A binder for this site on acetyl-CoA carboxylase from Bacillota faces a mixed surface: a helix carrying both acidic and nonpolar side chains runs into a loop with aromatic and basic ones. The chemical problem is to cover the nonpolar groups without stripping water from charges that then have no partner. The structures here are modeled, so every effect on binding is a prediction rather than a measurement.

Target sequence: MNKDLEIIEGRIELLFKRVPGTQYRINVVNDRFDHTYNFFFQSQPQHQRIKSVPLHTYQEYDLSKLERLIEKLKTYTALNIEYTGFAGQKWPNSGKSIQNKVRNDEN

Starting antibody Fv: VH: EVQLVQSGAEVKKPGESLKISCKGSGYTDTRLILGWVRQMPGKGLEWMGLIVFSISIAEYSPSFQGQVTISADKSITTAYLQWSSLKASDTAMYYCARYGRMYTPQADSWGQGTLVTVSS VL: DIVMTQTPLSSPVTLGQPASISCRSSQSLLFFDGKNYLSWLQQRPGQPPRLLIYEASKRFSGVPDRFSGSGAGTDFTLKISRVEAEDVGVYYCMQLLQVPYTFGGGTKVEIK

Structure prediction before any mutation:
């Protein structure tokens, strides 16, 4: 059982209202200062700025463990997952480049 | 096989408190989400709210917000529905239901119901 | 809140004949994942509800194939191809797209 995944999924359940015309995504932030991966639930109603709500702070600062958590999360959600603070990094197991989001001035 | 077993029928007077329960069995997954549904005598189904066990947070229908408390004890896979002060209009059958997966919620298991009768 | 409207209120049916129940939502239940978040429930007299159909058209495990669901968006139909005595009860549609989840008013199916 993965307690981190349970928290993330449970909070998405409460936050994900499926409002028509609203874009929804998950943002995973590499916090290099605290050595954590911070998960956010983002919603953007049409013609409005993105609203970002914390989901969970993943305390295990290990990219391979994060990769496994993300793989499991994708089996439970079809929401797009964006990554911030991962410039130039690749997933250790799959070898795929992490699509890093370098700009979030619309918050 | 998921089974939901509710506490027994209650006969109460106005102003009394009450806590009824719904216990899940057959679960190996801690991502349990249980909801409560009211059915007044001769009427349809009314969704009251749910609780997400993993984070112990309840969500309420606006019609029931502040009227009841939904809580859970994760260690025994049990959800509760509570009234601090019952009214005669609370006389109804109360069902618990499980909402399956977050992306395909289904209401796929239902408890047997708890009849609550509130009369002078 | 998403309002669910069922018709008819009552559907008296001759044994062996089909029944059709309509459900309309105040907004689309079709989401970007291609799924319609609509369930059909059956409540036999004196029993709790049970799930018949989920995602508008998928039969739940153990549900006879005489039950079928169709529709998308805002308009949905439950059909019973040949009504049997055990099918007597009240049928509800339920949207599970958004909290608060909401039910239709119910349709009573009875043998005439």
């Amino acid at each position: 059982m993965n307690k981190d995944l349970e928290i993330i999924e449970g909070r998405i359940e409460l936050l994900f209202k499926r409002v028509p015309g609203t874009q929804y995504r998950i943002n995973v932030v590499n916090d290099r200062f605290d050595h954590t991966y911070n998960f956010f639930f983002q919603s953007q109603p049409q013609h409005q700025r993105i609203k970002s709500v914390p989901l969970h702070t993943y305390q295990e600062y290990d990219l391979s463990k994060l990769e496994r958590l993300i793989e499991k999360l994708k089996t439970y959600t079809a929401l797009n997952i964006e990554y911030t603070g991962f410039a130039g990094q690749k997933w250790p197991n799959s070898g795929k480049s992490i699509q890093n989001k370098v700009r979030n001035d619309e918050n | 096989e998921v089974q939901l077993v509710q506490s027994g029928a209650e006969v109460k007077k106005p102003g009394e408190s009450l806590k009824i329960s719904c216990k899940g069995s057959g679960y190996t997954d801690t991502r349990l989400i249980l909801g409560w549904v009211r059915q007044m005598p001769g009427k349809g189904l009314e969704w009251m709210g749910l609780i997400v066990f993993s984070i112990s947070i309840a969500e309420y229908s606006p019609s029931f917000q502040g009227q009841v408390t939904i809580s859970a004890d994760k260690s025994i896979t049990t959800a509760y529905l509570q009234w601090s002060s019952l009214k005669a209009s609370d006389t109804a059958m109360y069902y618990c239901a499980r909402y399956g997966r977050m992306y395909t919620p289904q209401a796929d298991s239902w408890g047997q119901g708890t009849l609550v009768t509130v009369s002078s | 809140d998403i309002v669910m409207t069922q018709t008819p209120l009552s559907s008296p049916v001759t044994l062996g004949q089909p029944a059709s129940i309509s459900c309309r939502s105040s907004q689309s239940l079709l989401f970007f994942d291609g799924k319609n978040y609509l369930s059909w429930l059956q409540q036999r007299p004196g029993q709790p509800p049970r799930l018949l159909i989920y995602e508008a058209s998928k039969r739940f495990s153990g549900v006879p194939d005489r039950f079928s669901g169709s529709g998308a968006g805002t308009d949905f139909t439950l059909k019973i191809s040949r009504v049997e005595a055990e099918d007597v009860g009240v049928y509800y549609c339920m949207q599970l797209l958004q909290v608060p989840y909401t039910f239709g008013g119910g349709t009573k199916v009875e043998i005439k």

Numbering is sequential along each chain, and binder residues are labeled heavy or light. At the start, the heavy chain lies along the target helix from Glu6 to Leu14, while the light chain gathers around target Arg18. Each design is made from and compared with the best so far, called the template.

## Design 1: heavy E59K/light F31M

Heavy Glu59 forms a salt bridge with target Lys17, and light Phe31 rests against target Phe16 and Arg18. With lysine and methionine in their places, the design is predicted to bind worse. Its pose is uncertain, but repulsion from target Lys17 and loss of the aromatic ring are both plausible costs.

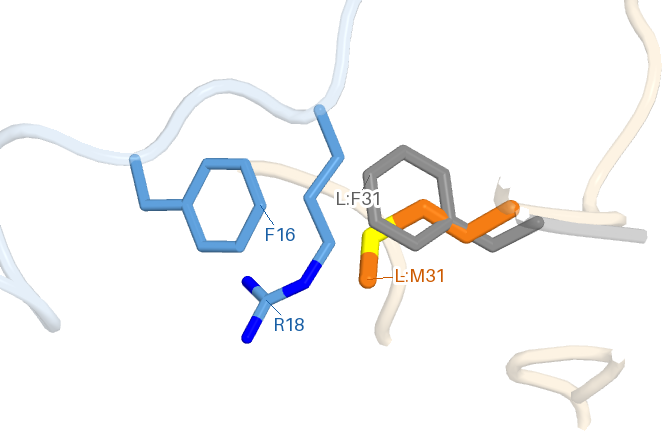
Light F31M beside target Phe16 and Arg18, with the old side chain gray, the new one orange and target residues blue. Each close-up shows one of several predicted models, with close polar atoms joined by dashes; the text follows the consensus of the predictions, so the two can differ.

## Design 2: heavy Y103Q/light F31Q

Glutamine replaces both heavy Tyr103, which contacts target Phe16, Tyr76 and Thr77, and light Phe31, which meets target Phe16 and Arg18. Predicted binding is reduced, and no reliable complex emerges. Polar amides may cover target Phe16 poorly, though the pair does not show which substitution matters.

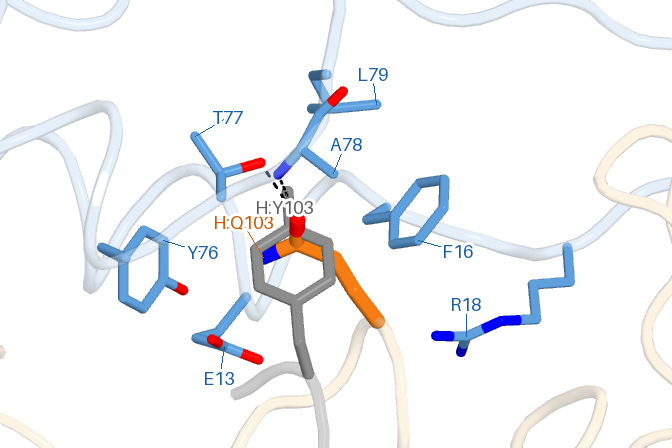
Heavy Y103Q near target Phe16, Tyr76 and Thr77.

## Design 3: heavy R31E/V52I

Heavy Arg31, lying against target Glu6, reverses its charge, while heavy Val52, over target Gly10 and Leu14, gains a carbon. The design comes out behind in the prediction. Its contacts are unresolved, but a glutamate near target Glu6 and Glu9 could be repelled.

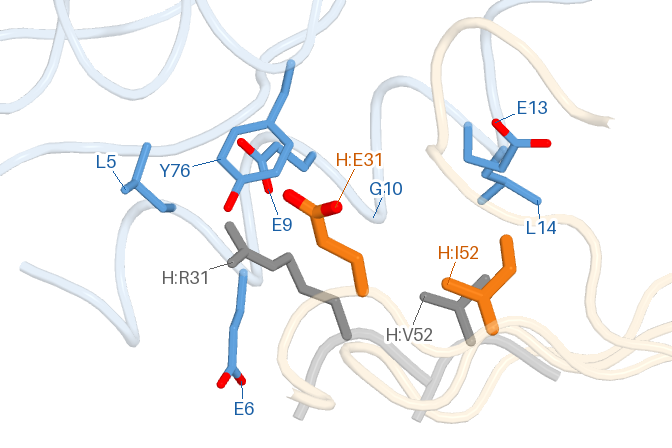
Heavy R31E/V52I with target Glu6, Glu9, Gly10 and Leu14.

## Design 4: heavy E59A/M102H

Alanine removes the salt bridge from heavy Glu59 to target Lys17. Histidine replaces heavy Met102, which touches target Ile12 and Glu13 and makes a backbone hydrogen bond to Arg18. Predicted binding is about unchanged, so the template stays. The alanine grazes target Leu14, and the histidine finds no lasting partner. Heavy Asp29 no longer sits near the like charge of target Glu6, which might offset the losses.

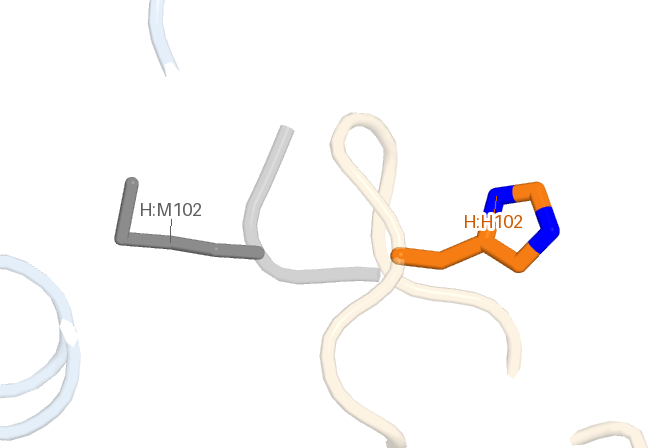
Heavy M102H, with the old binder laid onto the new pose and no target residue close enough to draw.

## Design 5: light F31I/Y37F

Light Phe31 trades its ring for a branched chain, and light Tyr37 loses its hydroxyl. Both original residues lie against target Arg18, and the phenylalanine also meets Phe16. Together the substitutions are expected to hurt greatly. With no dependable pose, disruption of the aromatic surface around target Arg18 is only an inference.

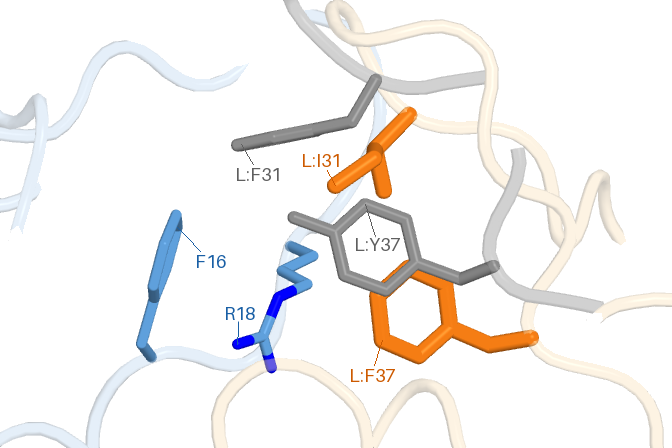
Light F31I/Y37F beside target Phe16 and Arg18.

## Design 6: light F32W/Q98E

Light Phe32, which only brushes target Leu79, grows to tryptophan. Light Gln98, hydrogen-bonded to the backbone of target Lys17 and Arg18, becomes glutamate. The design is predicted to bind worse and cannot be placed with confidence. Glutamate lacks the amide's hydrogen-bond donor, and the larger ring may be hard to accommodate.

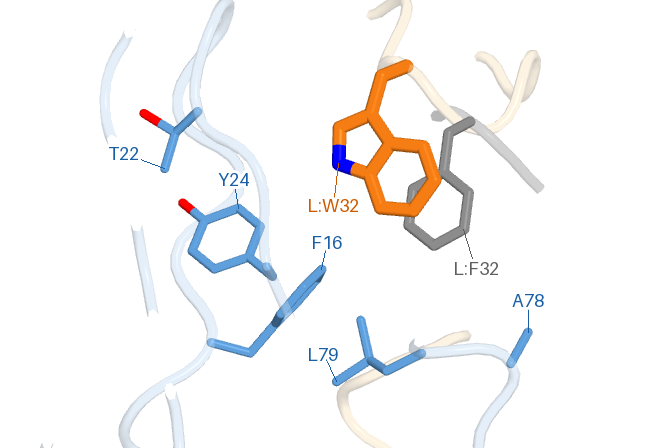
Light F32W near target Thr22, Tyr24 and Leu79.

## Design 7: heavy T30K/Y103W

Lysine replaces heavy Thr30, a hydrogen-bond partner of target Glu6, and tryptophan replaces heavy Tyr103 against target Phe16, Tyr76 and Thr77. The prediction puts this design about level with the template, which is kept. The lysine scarcely reaches target Glu6, and the tryptophan exchanges target Tyr76 for Leu79. A nearby opposite charge does not guarantee a salt bridge.

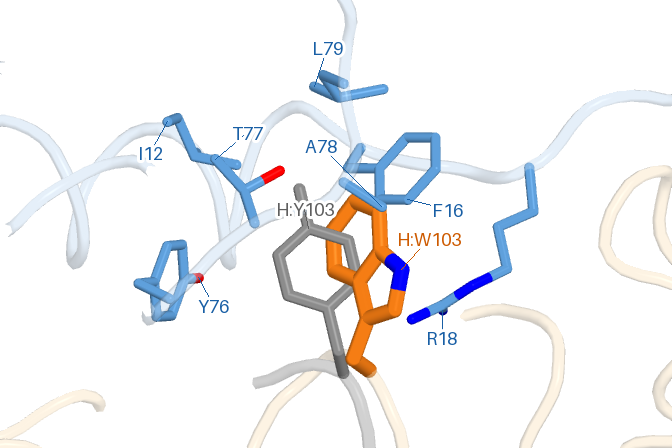
Heavy Y103W among target Phe16, Tyr76, Thr77 and Leu79.

## Design 8: light F31R/F32V

Arginine takes the place of light Phe31 beside target Phe16 and Arg18, and valine that of light Phe32 at the edge of target Leu79. Predicted binding is sharply reduced. No trustworthy pose results, but exchanging a ring for a positive charge next to target Arg18 is a likely liability.

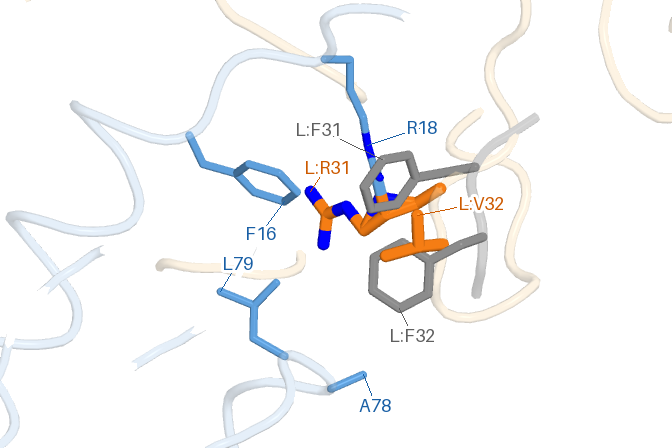
Light F31R/F32V with target Phe16, Arg18 and Leu79.

## Design 9: heavy M102Y/light Y37Q

Heavy Met102, against target Ile12 and Glu13, becomes tyrosine, while light Tyr37, against target Arg18, becomes glutamine. This pair is expected to hurt, and its new contacts are uncertain. A rigid ring may fit poorly where methionine can bend, or target Arg18 may lose useful aromatic support.

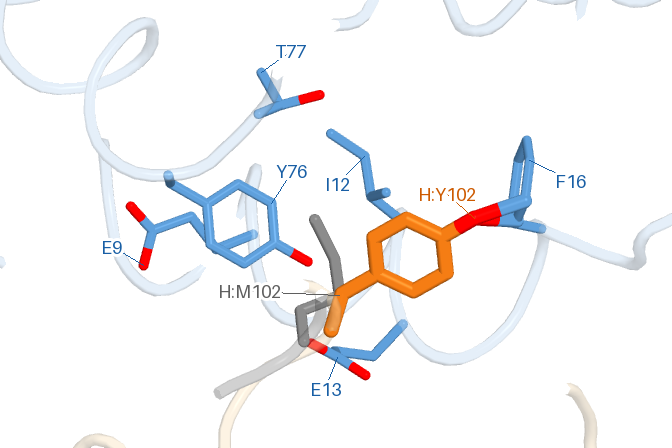
Heavy M102Y near target Ile12, Glu13 and Phe16.

## Design 10: heavy R31D/light F32I

Aspartate replaces heavy Arg31 beside target Glu6, and isoleucine replaces light Phe32, in slight contact with target Leu79. The design comes out behind in the prediction, without a settled pose. As in design 3, an acid facing the acidic part of the helix may be responsible, though neither design isolates it.

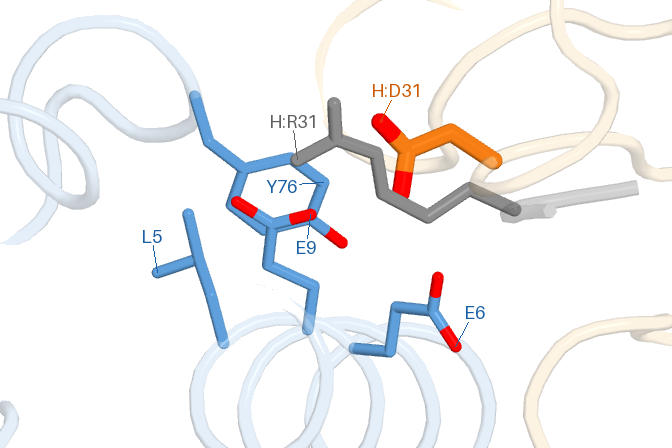
Heavy R31D with target Leu5, Glu6, Glu9 and Tyr76.

## Design 11: heavy I33R/V52L

Heavy Ile33, touching target Glu13, becomes arginine, and heavy Val52, touching target Gly10 and Leu14, becomes leucine. Predicted binding is essentially unchanged, and neither substitution is kept. The arginine adds a salt bridge to target Glu13, while the leucine covers Glu13 and Leu14. The cost of desolvating and ordering the charged pair may cancel its attraction.

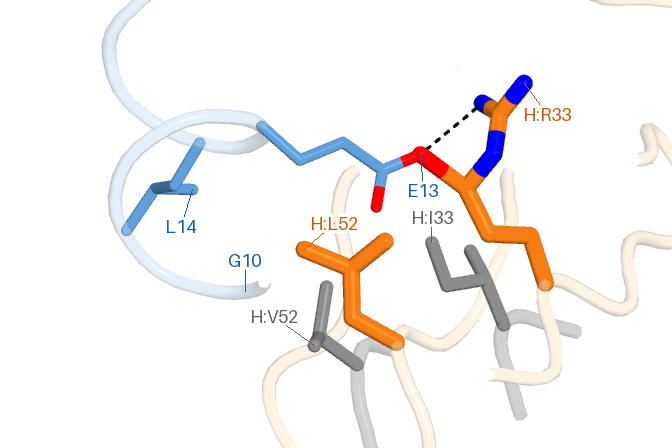
Heavy I33R/V52L beside target Gly10, Glu13 and Leu14.

## Design 12: heavy T30S/light L97D

Heavy Thr30, hydrogen-bonded to target Glu6, loses a methyl group. Light Leu97, which lies against target Arg18 and holds it through a backbone hydrogen bond, becomes aspartate. The design is predicted to bind worse, and its geometry is unclear. Since serine keeps the hydroxyl, lost leucine packing seems the likelier cause, even with a complementary charge on offer.

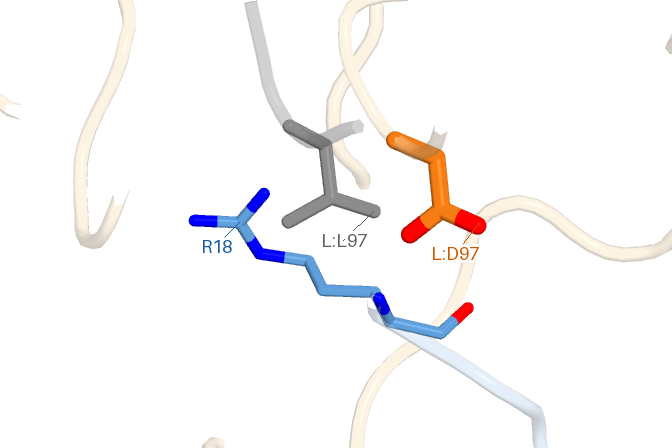
Light L97D beside target Arg18.

## Design 13: heavy Y103M/light F32Y

Methionine replaces heavy Tyr103 on target Phe16, Tyr76 and Thr77, and light Phe32, just reaching target Leu79, gains a hydroxyl. The prediction shows no clear change, so the template stands. Methionine keeps the same partners, and the new tyrosine contacts target Tyr24 and hydrogen-bonds to its backbone. Light Gln98 loses its hold on target Arg18, perhaps balancing that gain.

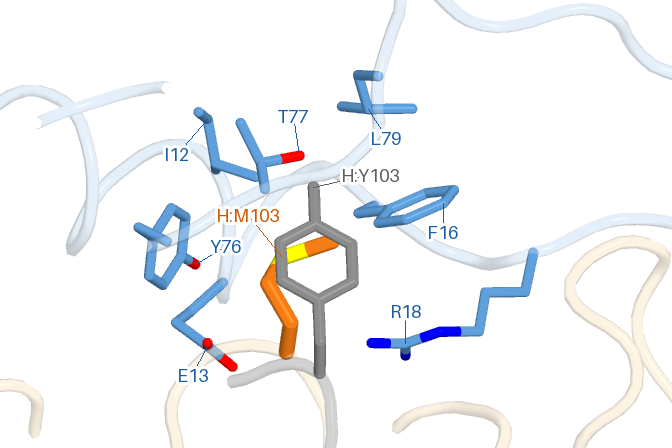
Heavy Y103M among target Phe16, Tyr76 and Thr77.

## Design 14: heavy Y103K/light F32D

Charged residues replace heavy Tyr103, against target Phe16, Tyr76 and Thr77, and light Phe32, near target Leu79. Predicted binding is improved, and this design becomes the template.

The lysine has no stable contact, and the aspartate skims target Pro20, Gly21 and Thr22. Around target Arg18, light Tyr37 gains a hydrogen bond while light Leu97 and Gln98 lose theirs. Heavy Asp29 is no longer close to target Glu6. These contacts do not readily explain the gain, although an acid may suit the basic target loop.

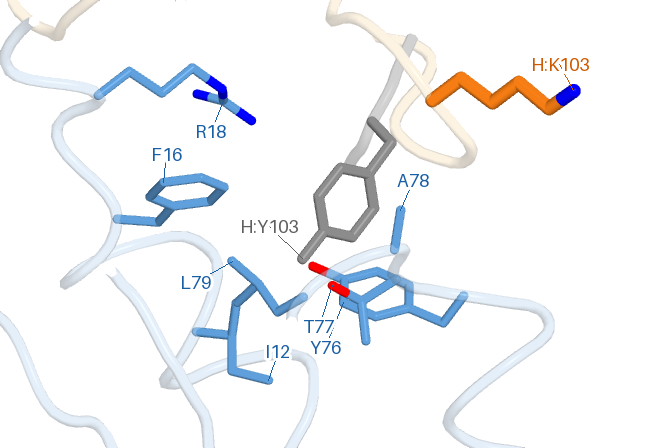
Heavy Y103K with target Phe16, Tyr76 and Thr77.

## Design 15: heavy M102I/light F31Y

In the new template, heavy Met102 touches target Tyr76, and light Phe31 contacts target Phe16, Arg18, Val19 and Tyr24. Changing them to isoleucine and tyrosine leaves predicted binding about the same, and neither is carried forward. The isoleucine makes no persistent contact, while the tyrosine keeps all the ring's partners except target Val19. This fits a preference for an aromatic residue at light 31.

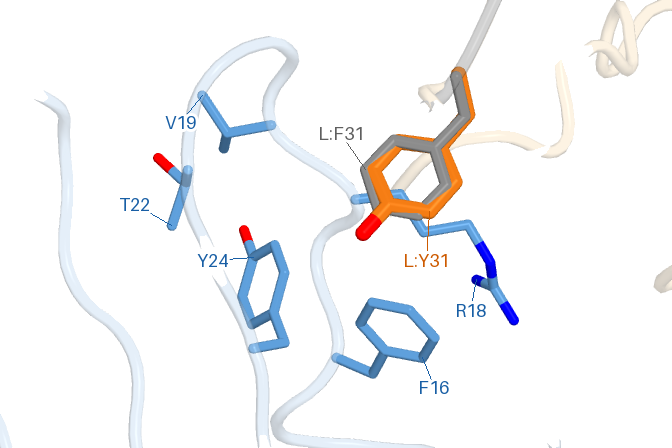
Light F31Y among target Phe16, Arg18, Val19 and Tyr24.

## Design 16: heavy K103Q/light L96D

Heavy Lys103 becomes glutamine and light Leu96 becomes aspartate; neither original residue touches the target consistently. The design comes out far ahead in the prediction and is the next template.

The glutamine grazes target Ala78, and the aspartate just reaches target Arg18. Light Leu97 and Gln98 regain their hydrogen bonds to that arginine as light Tyr37 loses its own, and heavy Arg101 forms a salt bridge with target Glu9. The added acid may help seat target Arg18 against the light chain, but the two substitutions are not tested separately.

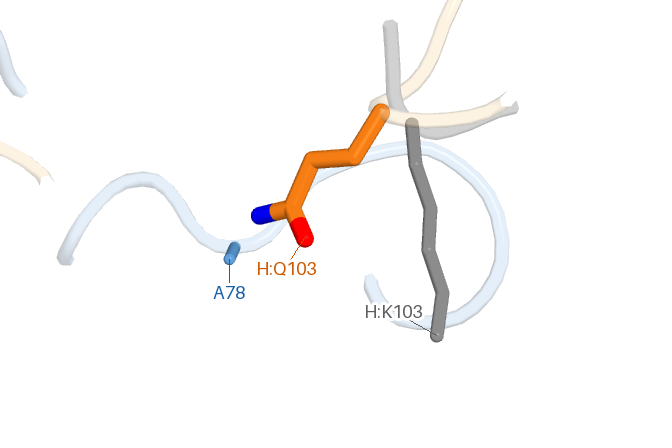
Heavy K103Q beside target Ala78.

## Design 17: heavy V52I/Q103K

Heavy Val52, now touching only target Gly10, becomes isoleucine, and heavy Gln103, at the edge of target Ala78, returns to lysine. The pair is expected to help, and both substitutions are kept.

The isoleucine lies against target Glu13 and Leu14, and the lysine hydrogen-bonds to the backbone of target Thr75. Heavy Arg101 leaves target Glu9 and Tyr76 and gains hydrogen bonds to Glu13. Fuller packing on the helix may contribute, in which case the charge reversal in design 3 could have masked a benefit from the same isoleucine.

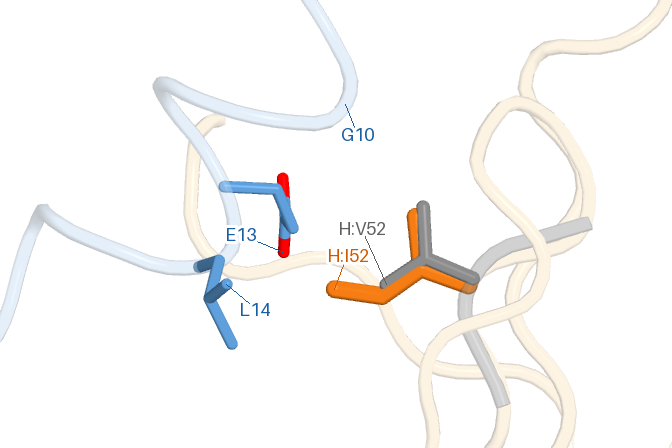
Heavy V52I beside target Gly10, Glu13 and Leu14.

## The overall best design

Design 17 ranks highest, carrying heavy V52I/Y103K and light F32D/L96D relative to the start. It is predicted to bind far better than the starting Fv, and its interface is modeled with confidence.

Final sequence: VH: EVQLVQSGAEVKKPGESLKISCKGSGYTDTRLILGWVRQMPGKGLEWMGLIIFSISIAEYSPSFQGQVTISADKSITTAYLQWSSLKASDTAMYYCARYGRMKTPQADSWGQGTLVTVSS VL: DIVMTQTPLSSPVTLGQPASISCRSSQSLLFDDGKNYLSWLQQRPGQPPRLLIYEASKRFSGVPDRFSGSGAGTDFTLKISRVEAEDVGVYYCMQDLQVPYTFGGGTKVEIK

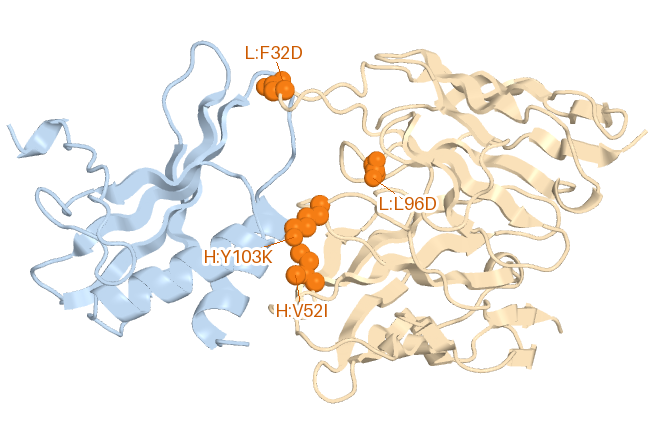
The whole final complex, with the target pale blue, the binder pale orange and side chains that differ from the start as orange spheres.

## What this target wants

Around target Phe16 and Arg18, the predictions favor aromatic packing supported by backbone hydrogen bonds. That means phenylalanine or tyrosine at light 31, together with light Tyr37, Leu97 and Gln98. Aspartates fit alongside, with light Asp32 reaching the backbone of target Gly21 and light Asp96 making a backbone hydrogen bond to target Arg18.

Along the helix, the favored design places isoleucines at heavy 33, 52, 55 and 57, over target Gly10 to Leu14. Heavy Thr30 and Ser54 hydrogen-bond to target Glu6, heavy Arg31 pairs with target Glu9, and heavy Glu59 pairs with target Lys17. Heavy Arg101 and Met102 cover target Phe16, while heavy 103 appears to tolerate varied side chains.

Because all substitutions come in pairs, these preferences are inferred. The predictions argue against removing the ring at light 31, putting an acid at heavy 31 or at light 97 or 98, and pointing a positive side chain from heavy 59 or light 31 toward target Lys17 and Arg18.